Biochemist: What is the target?

Structural biologist: A bacterial protein containing a DUF4258 domain, paired here with an antibody Fv. The site spans its N-terminal segment, a helix, and neighbouring strands and loops. All structures and binding effects we discuss are computed, not measured.

Biochemist: These are the sequences, numbered sequentially along each chain rather than by an antibody scheme.

Target: MGSPEYVLTQHAREVLEKRGIPLEWIERALAFPETVEKDRVDPSLEHRLVRIPERGKVLRVVVNPKPHPMRVVTVFLDQRVVL

Starting Fv: VH: DVQLQESGPSLVKPSQTLSLTCSVTGDSVSVSRRSWIRKFPGNRLEYMGYVDSLGKTNYNPSLKSRISITRDTSKNQYYLDLNSVTTEDTATYYCANAFFDYWGQGTLVTVSA VL: DIVLTQSPATLSVTPGNSVSLSCRASQSVSFFFHWYQQKSHESPRLLIKAATQSVSGIPSRFSGSGSGTDFTLSINSVETEDFGMYFCQQLLSSPSTFGGGTKLEIK

The predicted pose of the binder on its target:
């Protein structure tokens, strides 16, 4: 369904502030991911990717979707990816 | 299932503060962005603002000096206060989730002397 | 503020026929765009999210297309339960804004 129910880990909060990533962009990726990938190392994690028109880049949100609310582990603009 | 329900007065006098409550069931109020929207007579919808999962607010600039959105996690509720109302604030008020897949049923508030 | 212009304002249709509703944005909103239905005395109901994505519980006769500035809601084989108001919304630029609506009515 569309609205994400989530919490940020302490690491994700620190990264969000350090990198100047608005919470709204994370919410876009959680609600409207263009691509969902499994994490290569931790099977409990997935990566949700969404274009960010404001920056012309892709946001990658690493999330554990299994708990409710789901847990956002880290976020970054991934310059290697074009959607 | 997530449910949202508005409550508050249906009649408010000009110059007073309109105060509404949105009661949330099915999830915690703090795990999602919580919004207020209003619909004027004539079917015009206006996004009023939100409080996000970190407790930060964002308001429509047209309302910024008059609007306050707050939440109470212990009651699982969030609130709208709109100060100094006029008859132009007569509308149906809705609470809604971040991406508007859940709306309350709406409450009509009339501002009249 | 991004202005969304919906057309037509009113659309009269015989049940069983197909229709398209238009919404045009004053500047690009990419795919951050939703369609809603609102019947009399009800709250808005999300029909299409992110311009083109289906919503659970919404009949498959509803579909969305477009990106950027021009968006279309298509209703294939309109049913009597589909009559009511339809609104578009952009969610890219703050404040989020809505179109003025299209009334779908029986012909």
């Amino acid at each position: 369904m569309g609205s994400p129910e989530y919490v940020l880990t302490q690491h994700a909060r620190e990264v969000l502030e350090k990198r100047g990533i608005p919470l709204e962009w994370i919410e876009r990726a959680l609600a409207f991911p263009e691509t969902v990938e499994k994490d290569r190392v931790d099977p409990s994690l997935e990566h949700r990717l969404v274009r960010i028109p404001e920056r012309g880049k892709v946001l990658r949100v690493v999330v554990n979707p299994k708990p409710h609310p789901m847990r956002v582990v880290t976020v970054f603009l991934d310059q290697r990816v074009v959607l | 299932d997530v449910q949202l329900q508005e409550s508050g007065p249906s009649l408010v006098k000009p110059s007073q503060t309109l105060s509404l409550t949105c009661s949330v069931t099915g999830d915690s109020v703090s795990v999602s962005r919580r919004s207020w929207i209003r619909k004027f007579p004539g079917n015009r919808l206006e996004y009023m603002g939100y409080v996000d999962s970190l407790g930060k607010t964002n308001y429509n600039p047209s309302l910024k000096s008059r609007i306050s959105i707050t939440r109470d996690t212990s009651k699982n509720q969030y609130y709208l206060d709109l100060n100094s109302v006029t008859t132009e604030d007569t509308a149906t008020y809705y609470c809604a989730n971040a991406f508007f897949d859940y709306w309350g049923q709406g409450t009509l508030v009339t501002v009249s002397a | 503020d991004i202005v969304l212009t919906q057309s037509p304002a009113t659309l009269s249709v015989t049940p069983g026929n197909s229709v398209s509703l238009s919404c045009r944005a004053s500047q690009s909103v990419s795919f951050f765009f939703h369609w809603y239905q609102q019947k009399s005395h009800e709250s808005p109901r999300l029909l299409i999210k992110a311009a083109t994505q289906s919503v659970s519980g919404i009949p498959s006769r509803f579909s969305g297309s477009g990106s950027g500035t021009d968006f279309t809601l298509s209703i294939n084989s309109v049913e009597t339960e589909d009559f009511g108001m339809y609104f578009c919304q952009q969610l890219l630029s703050s404040p989020s804004t809505f179109g003025g609506g299209t009334k779908l009515e029986i012909k």

In round one, is complex formation favoured or disfavoured by leucine in place of heavy Val31 and asparagine in place of heavy Arg33?

Structural biologist: Strongly disfavoured, by prediction, with no reliable pose. Both sit in CDR-H1. Val31 touches target Glu5 and Pro69 and hydrogen-bonds backbone to backbone with Tyr6, while Arg33 forms a salt bridge with target Glu27. Neutral asparagine cannot keep that bridge, though either mutation could be responsible.

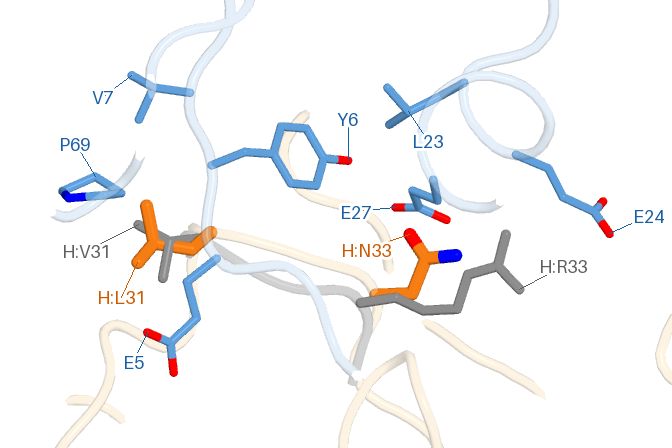
Heavy Leu31 and Asn33 overlaid on the earlier pose near target Tyr6 and Glu27, with old side chains gray, new ones orange and target residues blue. The close-ups each come from a single predicted structure, whose polar contacts are dashed; some don't hold up in repeat predictions, and the text doesn't count them.

Biochemist: Would asparagine in place of heavy Arg33, with histidine in place of heavy Phe99, bind weaker or stronger?

Structural biologist: Much weaker, the model predicts, and placement becomes uncertain. Phe99, in CDR-H3, lies against target Ser3, Pro4, Glu27, Ala31 and Phe32. Histidine offers less hydrophobic surface, and the salt bridge is again removed.

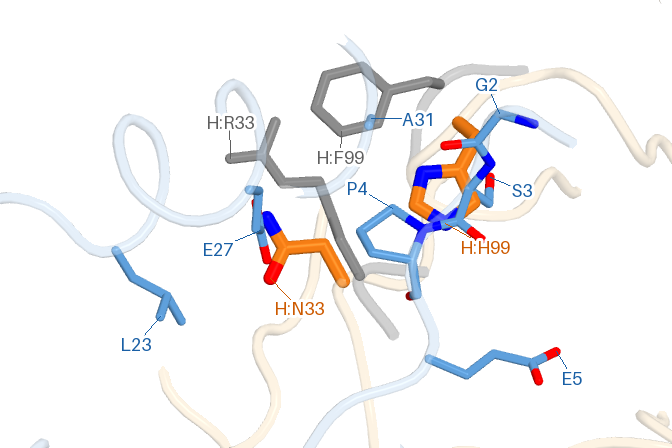
Heavy His99 and Asn33 overlaid on the earlier pose near target Pro4, Glu27 and Ala31.

Biochemist: Would methionine in place of heavy Ser53 and arginine in place of light Phe31 help or hurt?

Structural biologist: Hurt badly, in the prediction. Ser53, in CDR-H2, hydrogen-bonds to target Tyr6, which methionine's side chain is poorly equipped to do. Phe31, in CDR-L1, rests against target Glu34. Arginine might seem a natural partner for that acid, but no dependable pose emerges to show a pairing.

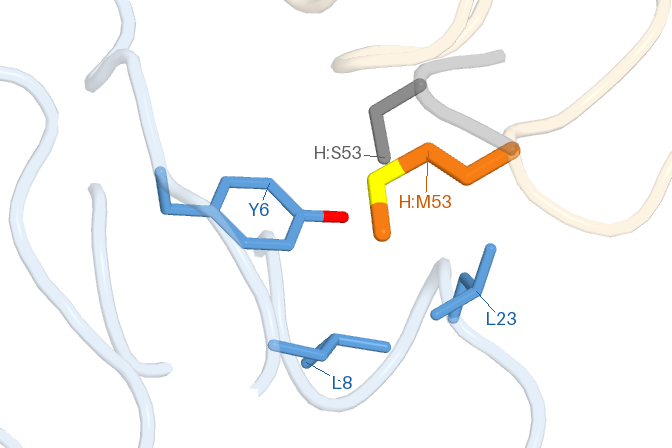
Heavy Met53 with target Tyr6, Leu8 and Leu23.

Biochemist: Would histidine in place of light Leu92 make the binder better?

Structural biologist: Probably not; predicted binding is far worse, and the complex is poorly defined. Leu92, in CDR-L3, meets target Pro53. As this is a lone mutation, I infer that the proline suits an aliphatic partner better than a polar ring.

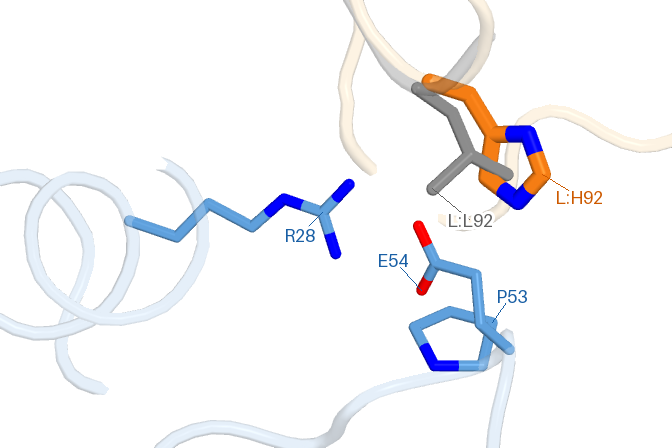
Light His92 overlaid on the earlier pose near target Arg28, Pro53 and Glu54.

Biochemist: Could arginine in place of light Ser30 and glycine in place of light Ser56 boost affinity?

Structural biologist: No, they are predicted to reduce it sharply, leaving no trustworthy pose. Ser30 in CDR-L1 only grazes target Pro53, and Ser56 in CDR-L2 only grazes Met1. Such faint contacts don't explain the loss.

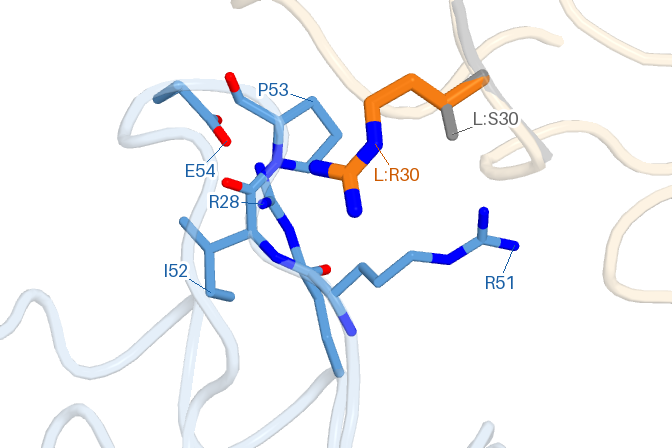
Light Arg30 overlaid on the earlier pose near target Arg28, Arg51 and Pro53.

Biochemist: Should lysine in place of heavy Phe99 go into affinity maturation?

Structural biologist: No; it severely undermines modelled binding, and the Fv finds no settled position. It puts a flexible, charged chain where a ring lay against target Pro4, Ala31 and Phe32. That patch probably needs hydrophobic cover, even with Glu27 nearby.

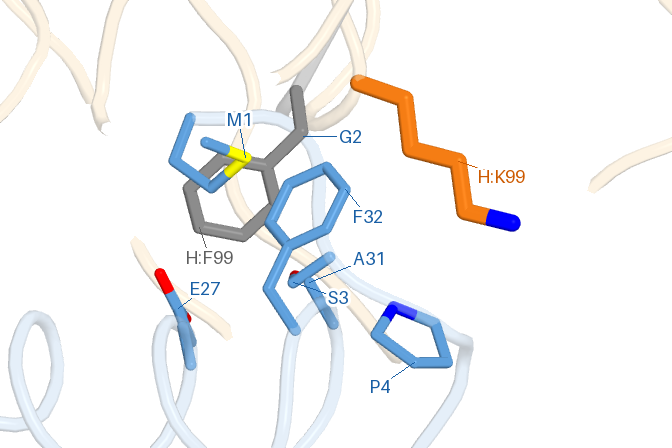
Heavy Lys99 with target Pro4, Glu27, Ala31 and Phe32.

Biochemist: Is the complex favoured by isoleucine in place of light Phe31 and histidine in place of light Lys49?

Structural biologist: It is heavily disfavoured in the model, without a credible pose. Phe31 contacts target Glu34, and the framework residue Lys49 lies against target Phe32. Losing either the flat ring or lysine's long reach could spoil the fit.

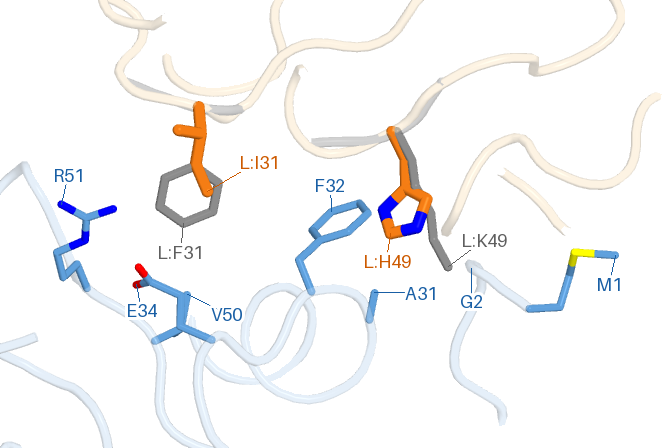
Light Ile31 and His49 overlaid on the earlier pose near target Phe32 and Glu34.

Biochemist: Would aspartate in place of heavy Ser32 bind weaker or stronger?

Structural biologist: Far weaker, most likely, with the predicted placement unresolved. This CDR-H1 serine just brushes target Ser3 and Pro4. With target Glu5 and Glu27 in the vicinity, added negative charge may be repelled.

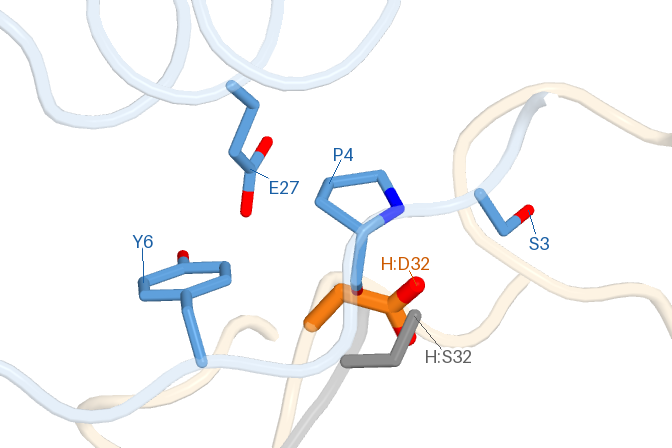
Heavy Asp32 overlaid on the earlier pose near target Ser3, Pro4 and Glu27.

Biochemist: Take leucine in place of heavy Val31, serine in place of heavy Asp101, asparagine in place of light Phe31 and tyrosine in place of light Phe32. Help or hurt?

Structural biologist: They are expected to hurt greatly, and no convincing pose results. Asp101, in CDR-H3, hydrogen-bonds to target Gly2 and Ser3, which shorter serine might not reach. Light Phe32, in CDR-L1, contacts target Arg28 and Pro53. The contacts at both positions 31 are also at stake, so no single mutation can be blamed.

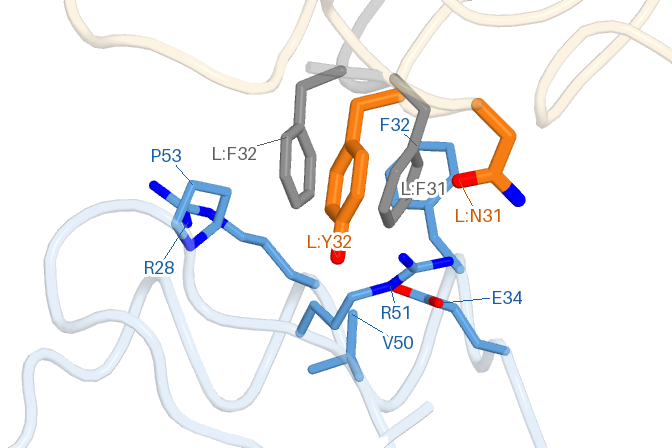
Light Tyr32 and Asn31 with target Arg28, Glu34 and Pro53.

Biochemist: Would isoleucine in place of heavy Val31 improve the binder?

Structural biologist: Probably not; it looks much worse in the prediction, and the pose is uncertain. One extra methylene might disturb the backbone pairing with target Tyr6, but the old contacts don't explain so large an effect.

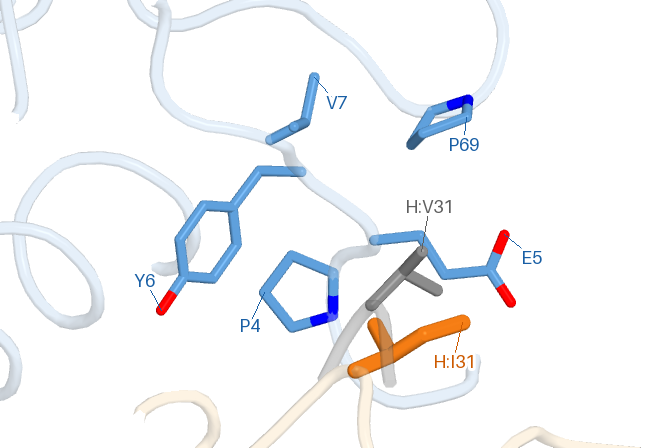
Heavy Ile31 with target Glu5, Tyr6 and Pro69.

Biochemist: Could leucine in place of heavy Phe100 raise affinity?

Structural biologist: Yes, predicted binding improves, making this the best design so far, ahead of the starting Fv. Either side chain only skims target Ser3, but nearby heavy Ala98 gains a backbone hydrogen bond to that serine. The benefit is probably indirect, through how CDR-H3 settles.

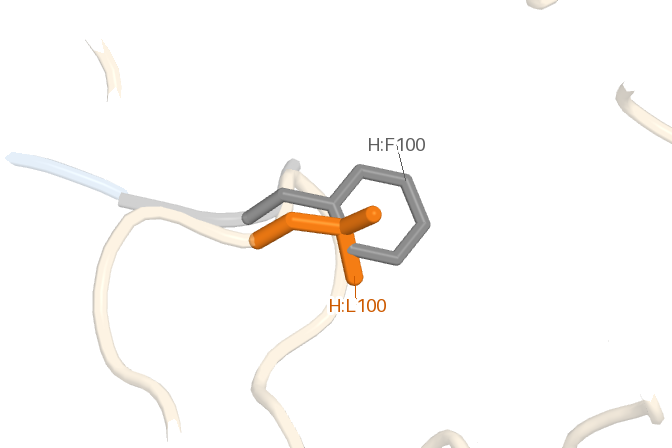
Heavy Leu100 in place of Phe100, with no target residue close enough to be drawn.

Biochemist: Should we adopt lysine in place of heavy Arg33, isoleucine in place of heavy Leu100, tyrosine in place of heavy Asp101 and tryptophan in place of light Ser56?

Structural biologist: No; computed binding falls far below the best design so far. Lys33 keeps the salt bridge to target Glu27, and Trp56 hardly reaches Met1. Tyr101 trades aspartate's hydrogen bonds to Gly2 and Ser3 for one to the Ala31 backbone. Ile100 and heavy Phe99 both lose Ser3, and heavy Leu54 loses Leu8. A loosened hold on the target's N-terminus may outweigh the new contacts.

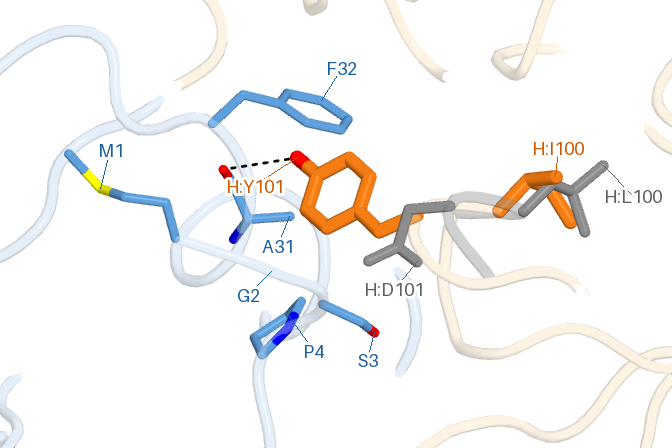
Heavy Tyr101 and Ile100 with target Gly2, Ser3 and Ala31.

Biochemist: On the heavy chain, is binding favoured by glycine in place of Asp27, glutamate in place of Ser32, tyrosine in place of Ser53 and isoleucine in place of Leu100?

Structural biologist: Strongly disfavoured, the model says, and the pose shifts. Gly27, in CDR-H1, removes a like charge beside target Glu5, but Glu32 introduces another and gives up the hydrogen bond Ser32 now makes to the Pro4 backbone. Tyr53 spreads over target Tyr6, Val7, Leu8 and Leu23, while heavy Ala98, Phe99 and Ile100 lose Ser3. Repulsion would fit the earlier aspartate result, though it isn't isolated here.

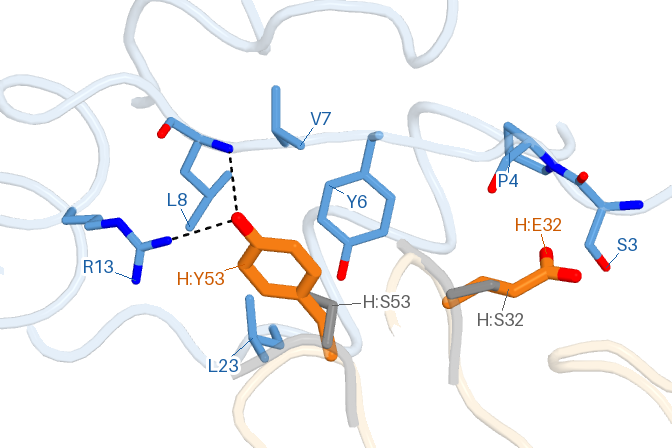
Heavy Tyr53 and Glu32 with target Pro4, Tyr6, Leu8 and Leu23.

Biochemist: Would histidine in place of heavy Val31 and leucine in place of light Phe33 bind weaker or stronger?

Structural biologist: Stronger, by prediction, and both join Leu100 in the best design so far. His31 keeps valine's contacts, including the Tyr6 backbone bond, and adds target Val7. Heavy Asp27 gains a hydrogen bond to target His68, and heavy Val2 reaches Glu5, although Phe99 lets go of Ser3. Light position 33 has no steady target contact either way, but could act through CDR-L1 shape, so the credit stays with the pair.

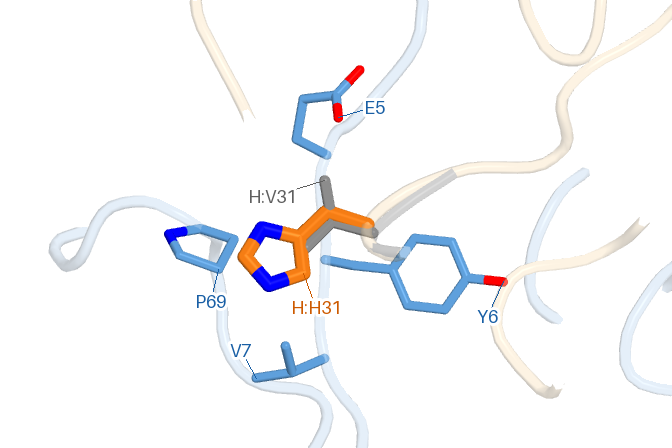
Heavy His31 with target Glu5, Tyr6, Val7 and Pro69.

Biochemist: Would tyrosine in place of light Phe32, alone, help or hurt?

Structural biologist: Neither, really; predicted binding is about level, so it isn't kept. The ring still meets target Arg28, Phe32 and Pro53, and tyrosine adds hydrogen bonds to Arg28 and the Arg51 backbone. Those may only repay the cost of stripping water from its hydroxyl.

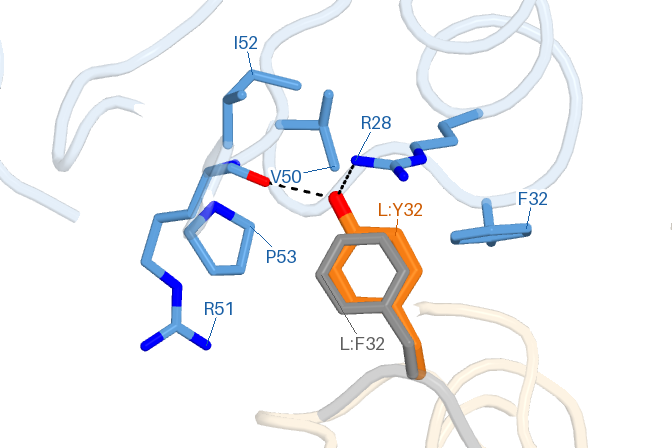
Light Tyr32 with target Arg28, Phe32, Arg51 and Pro53.

Biochemist: Would asparagine in place of heavy His31 and arginine in place of light Leu92 make a better binder?

Structural biologist: Probably not; it is modelled as far worse, with no clear pose. His31 contacts target Glu5, Val7 and Pro69, and asparagine is smaller. Arg92 replaces the hydrophobic partner of Pro53 with a charge, echoing the loss with histidine there.

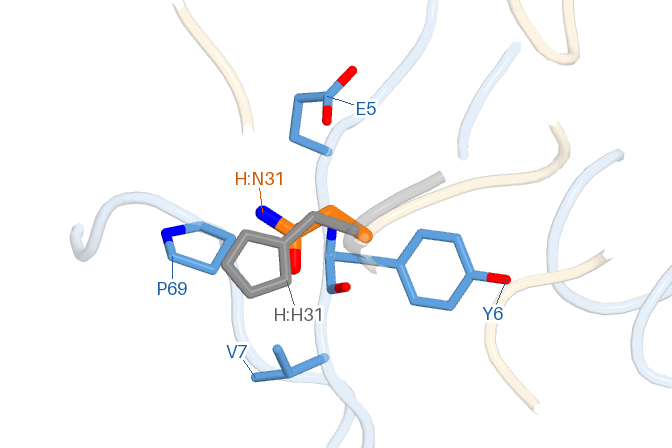
Heavy Asn31 overlaid on the earlier pose near target Glu5, Tyr6, Val7 and Pro69.

Biochemist: Could affinity rise with asparagine in place of heavy His31, isoleucine in place of heavy Ser53, phenylalanine in place of heavy Leu100 and tyrosine in place of light Phe32?

Structural biologist: Yes, it is predicted to rise, and all four enter the best design so far. Ile53 exchanges serine's hydrogen bond for hydrophobic contact with target Tyr6, Leu8 and Leu23, a plausible but unisolated source of the gain. Asn31 loses Glu5 and Val7 yet keeps Pro69 and the Tyr6 backbone bond, which points suspicion at Arg92 in the previous round. Tyr32 bonds to the Arg51 backbone, and the restored Phe100 makes no steady contact.

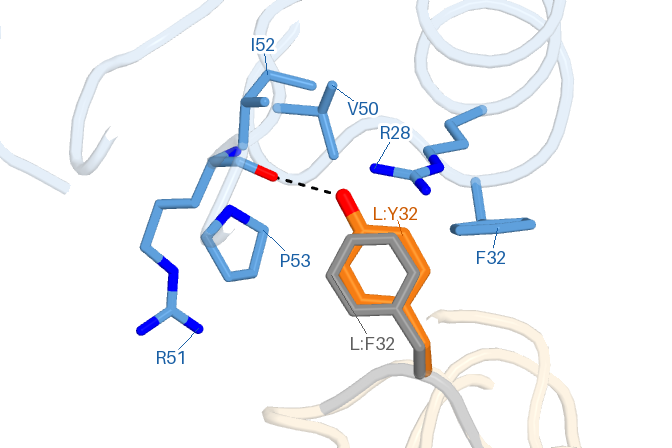
Light Tyr32 with target Arg28, Phe32, Arg51 and Pro53.

Biochemist: Should we take phenylalanine in place of heavy Leu54, plus, on the light chain, proline in place of Phe31, valine in place of Leu91 and histidine in place of Leu92?

Structural biologist: No; predicted binding drops steeply, and the pose is unreliable. Leu54, in CDR-H2, touches target Leu23, while Leu91, in CDR-L3, is marginal to Glu24 and Arg28. Light Phe31 now covers target Phe32, Glu34, Val50 and Arg51, which proline could scarcely match. His92 was already damaging alone.

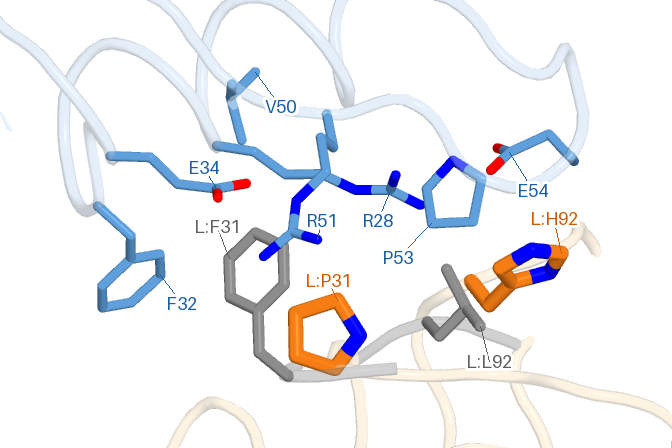
Light His92 and Pro31 overlaid on the earlier pose near target Phe32, Glu34, Val50 and Pro53.

Biochemist: Which design is best overall?

Structural biologist: The one from round seventeen, with a confidently modelled interface and far better predicted binding than the start. It carries heavy Asn31 and Ile53, and light Tyr32 and Leu33.

Final Fv: VH: DVQLQESGPSLVKPSQTLSLTCSVTGDSVSNSRRSWIRKFPGNRLEYMGYVDILGKTNYNPSLKSRISITRDTSKNQYYLDLNSVTTEDTATYYCANAFFDYWGQGTLVTVSA VL: DIVLTQSPATLSVTPGNSVSLSCRASQSVSFYLHWYQQKSHESPRLLIKAATQSVSGIPSRFSGSGSGTDFTLSINSVETEDFGMYFCQQLLSSPSTFGGGTKLEIK

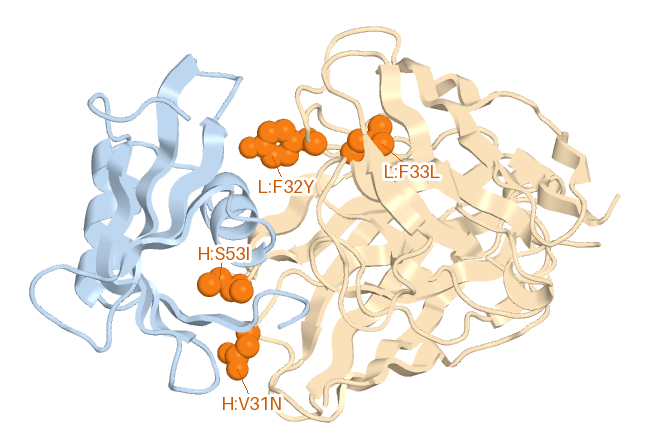
The whole final complex, with the target pale blue, the binder pale orange and side chains that differ from the start as orange spheres.

Biochemist: So what does this target want from a binder?

Structural biologist: On the heavy chain, the predictions favour a positive charge at 33 for target Glu27, phenylalanine at 99 over Glu27 and Ala31, and aspartate at 101 to hydrogen-bond near the N-terminus. Position 31 pairs with the Tyr6 backbone and accepts valine, histidine or asparagine. The best design also sets aliphatic side chains at 53 and 54 against the patch around Leu23.

On the light chain, they favour aromatic rings at 31 and 32 around target Phe32 and Arg51, and leucine at 92 against Pro53.

They argue against acids at heavy 32, lysine at heavy 99, isoleucine at heavy 31 and polar replacements at light 92. The single mutations give the firmest guidance, since preferences drawn from combinations remain inferences.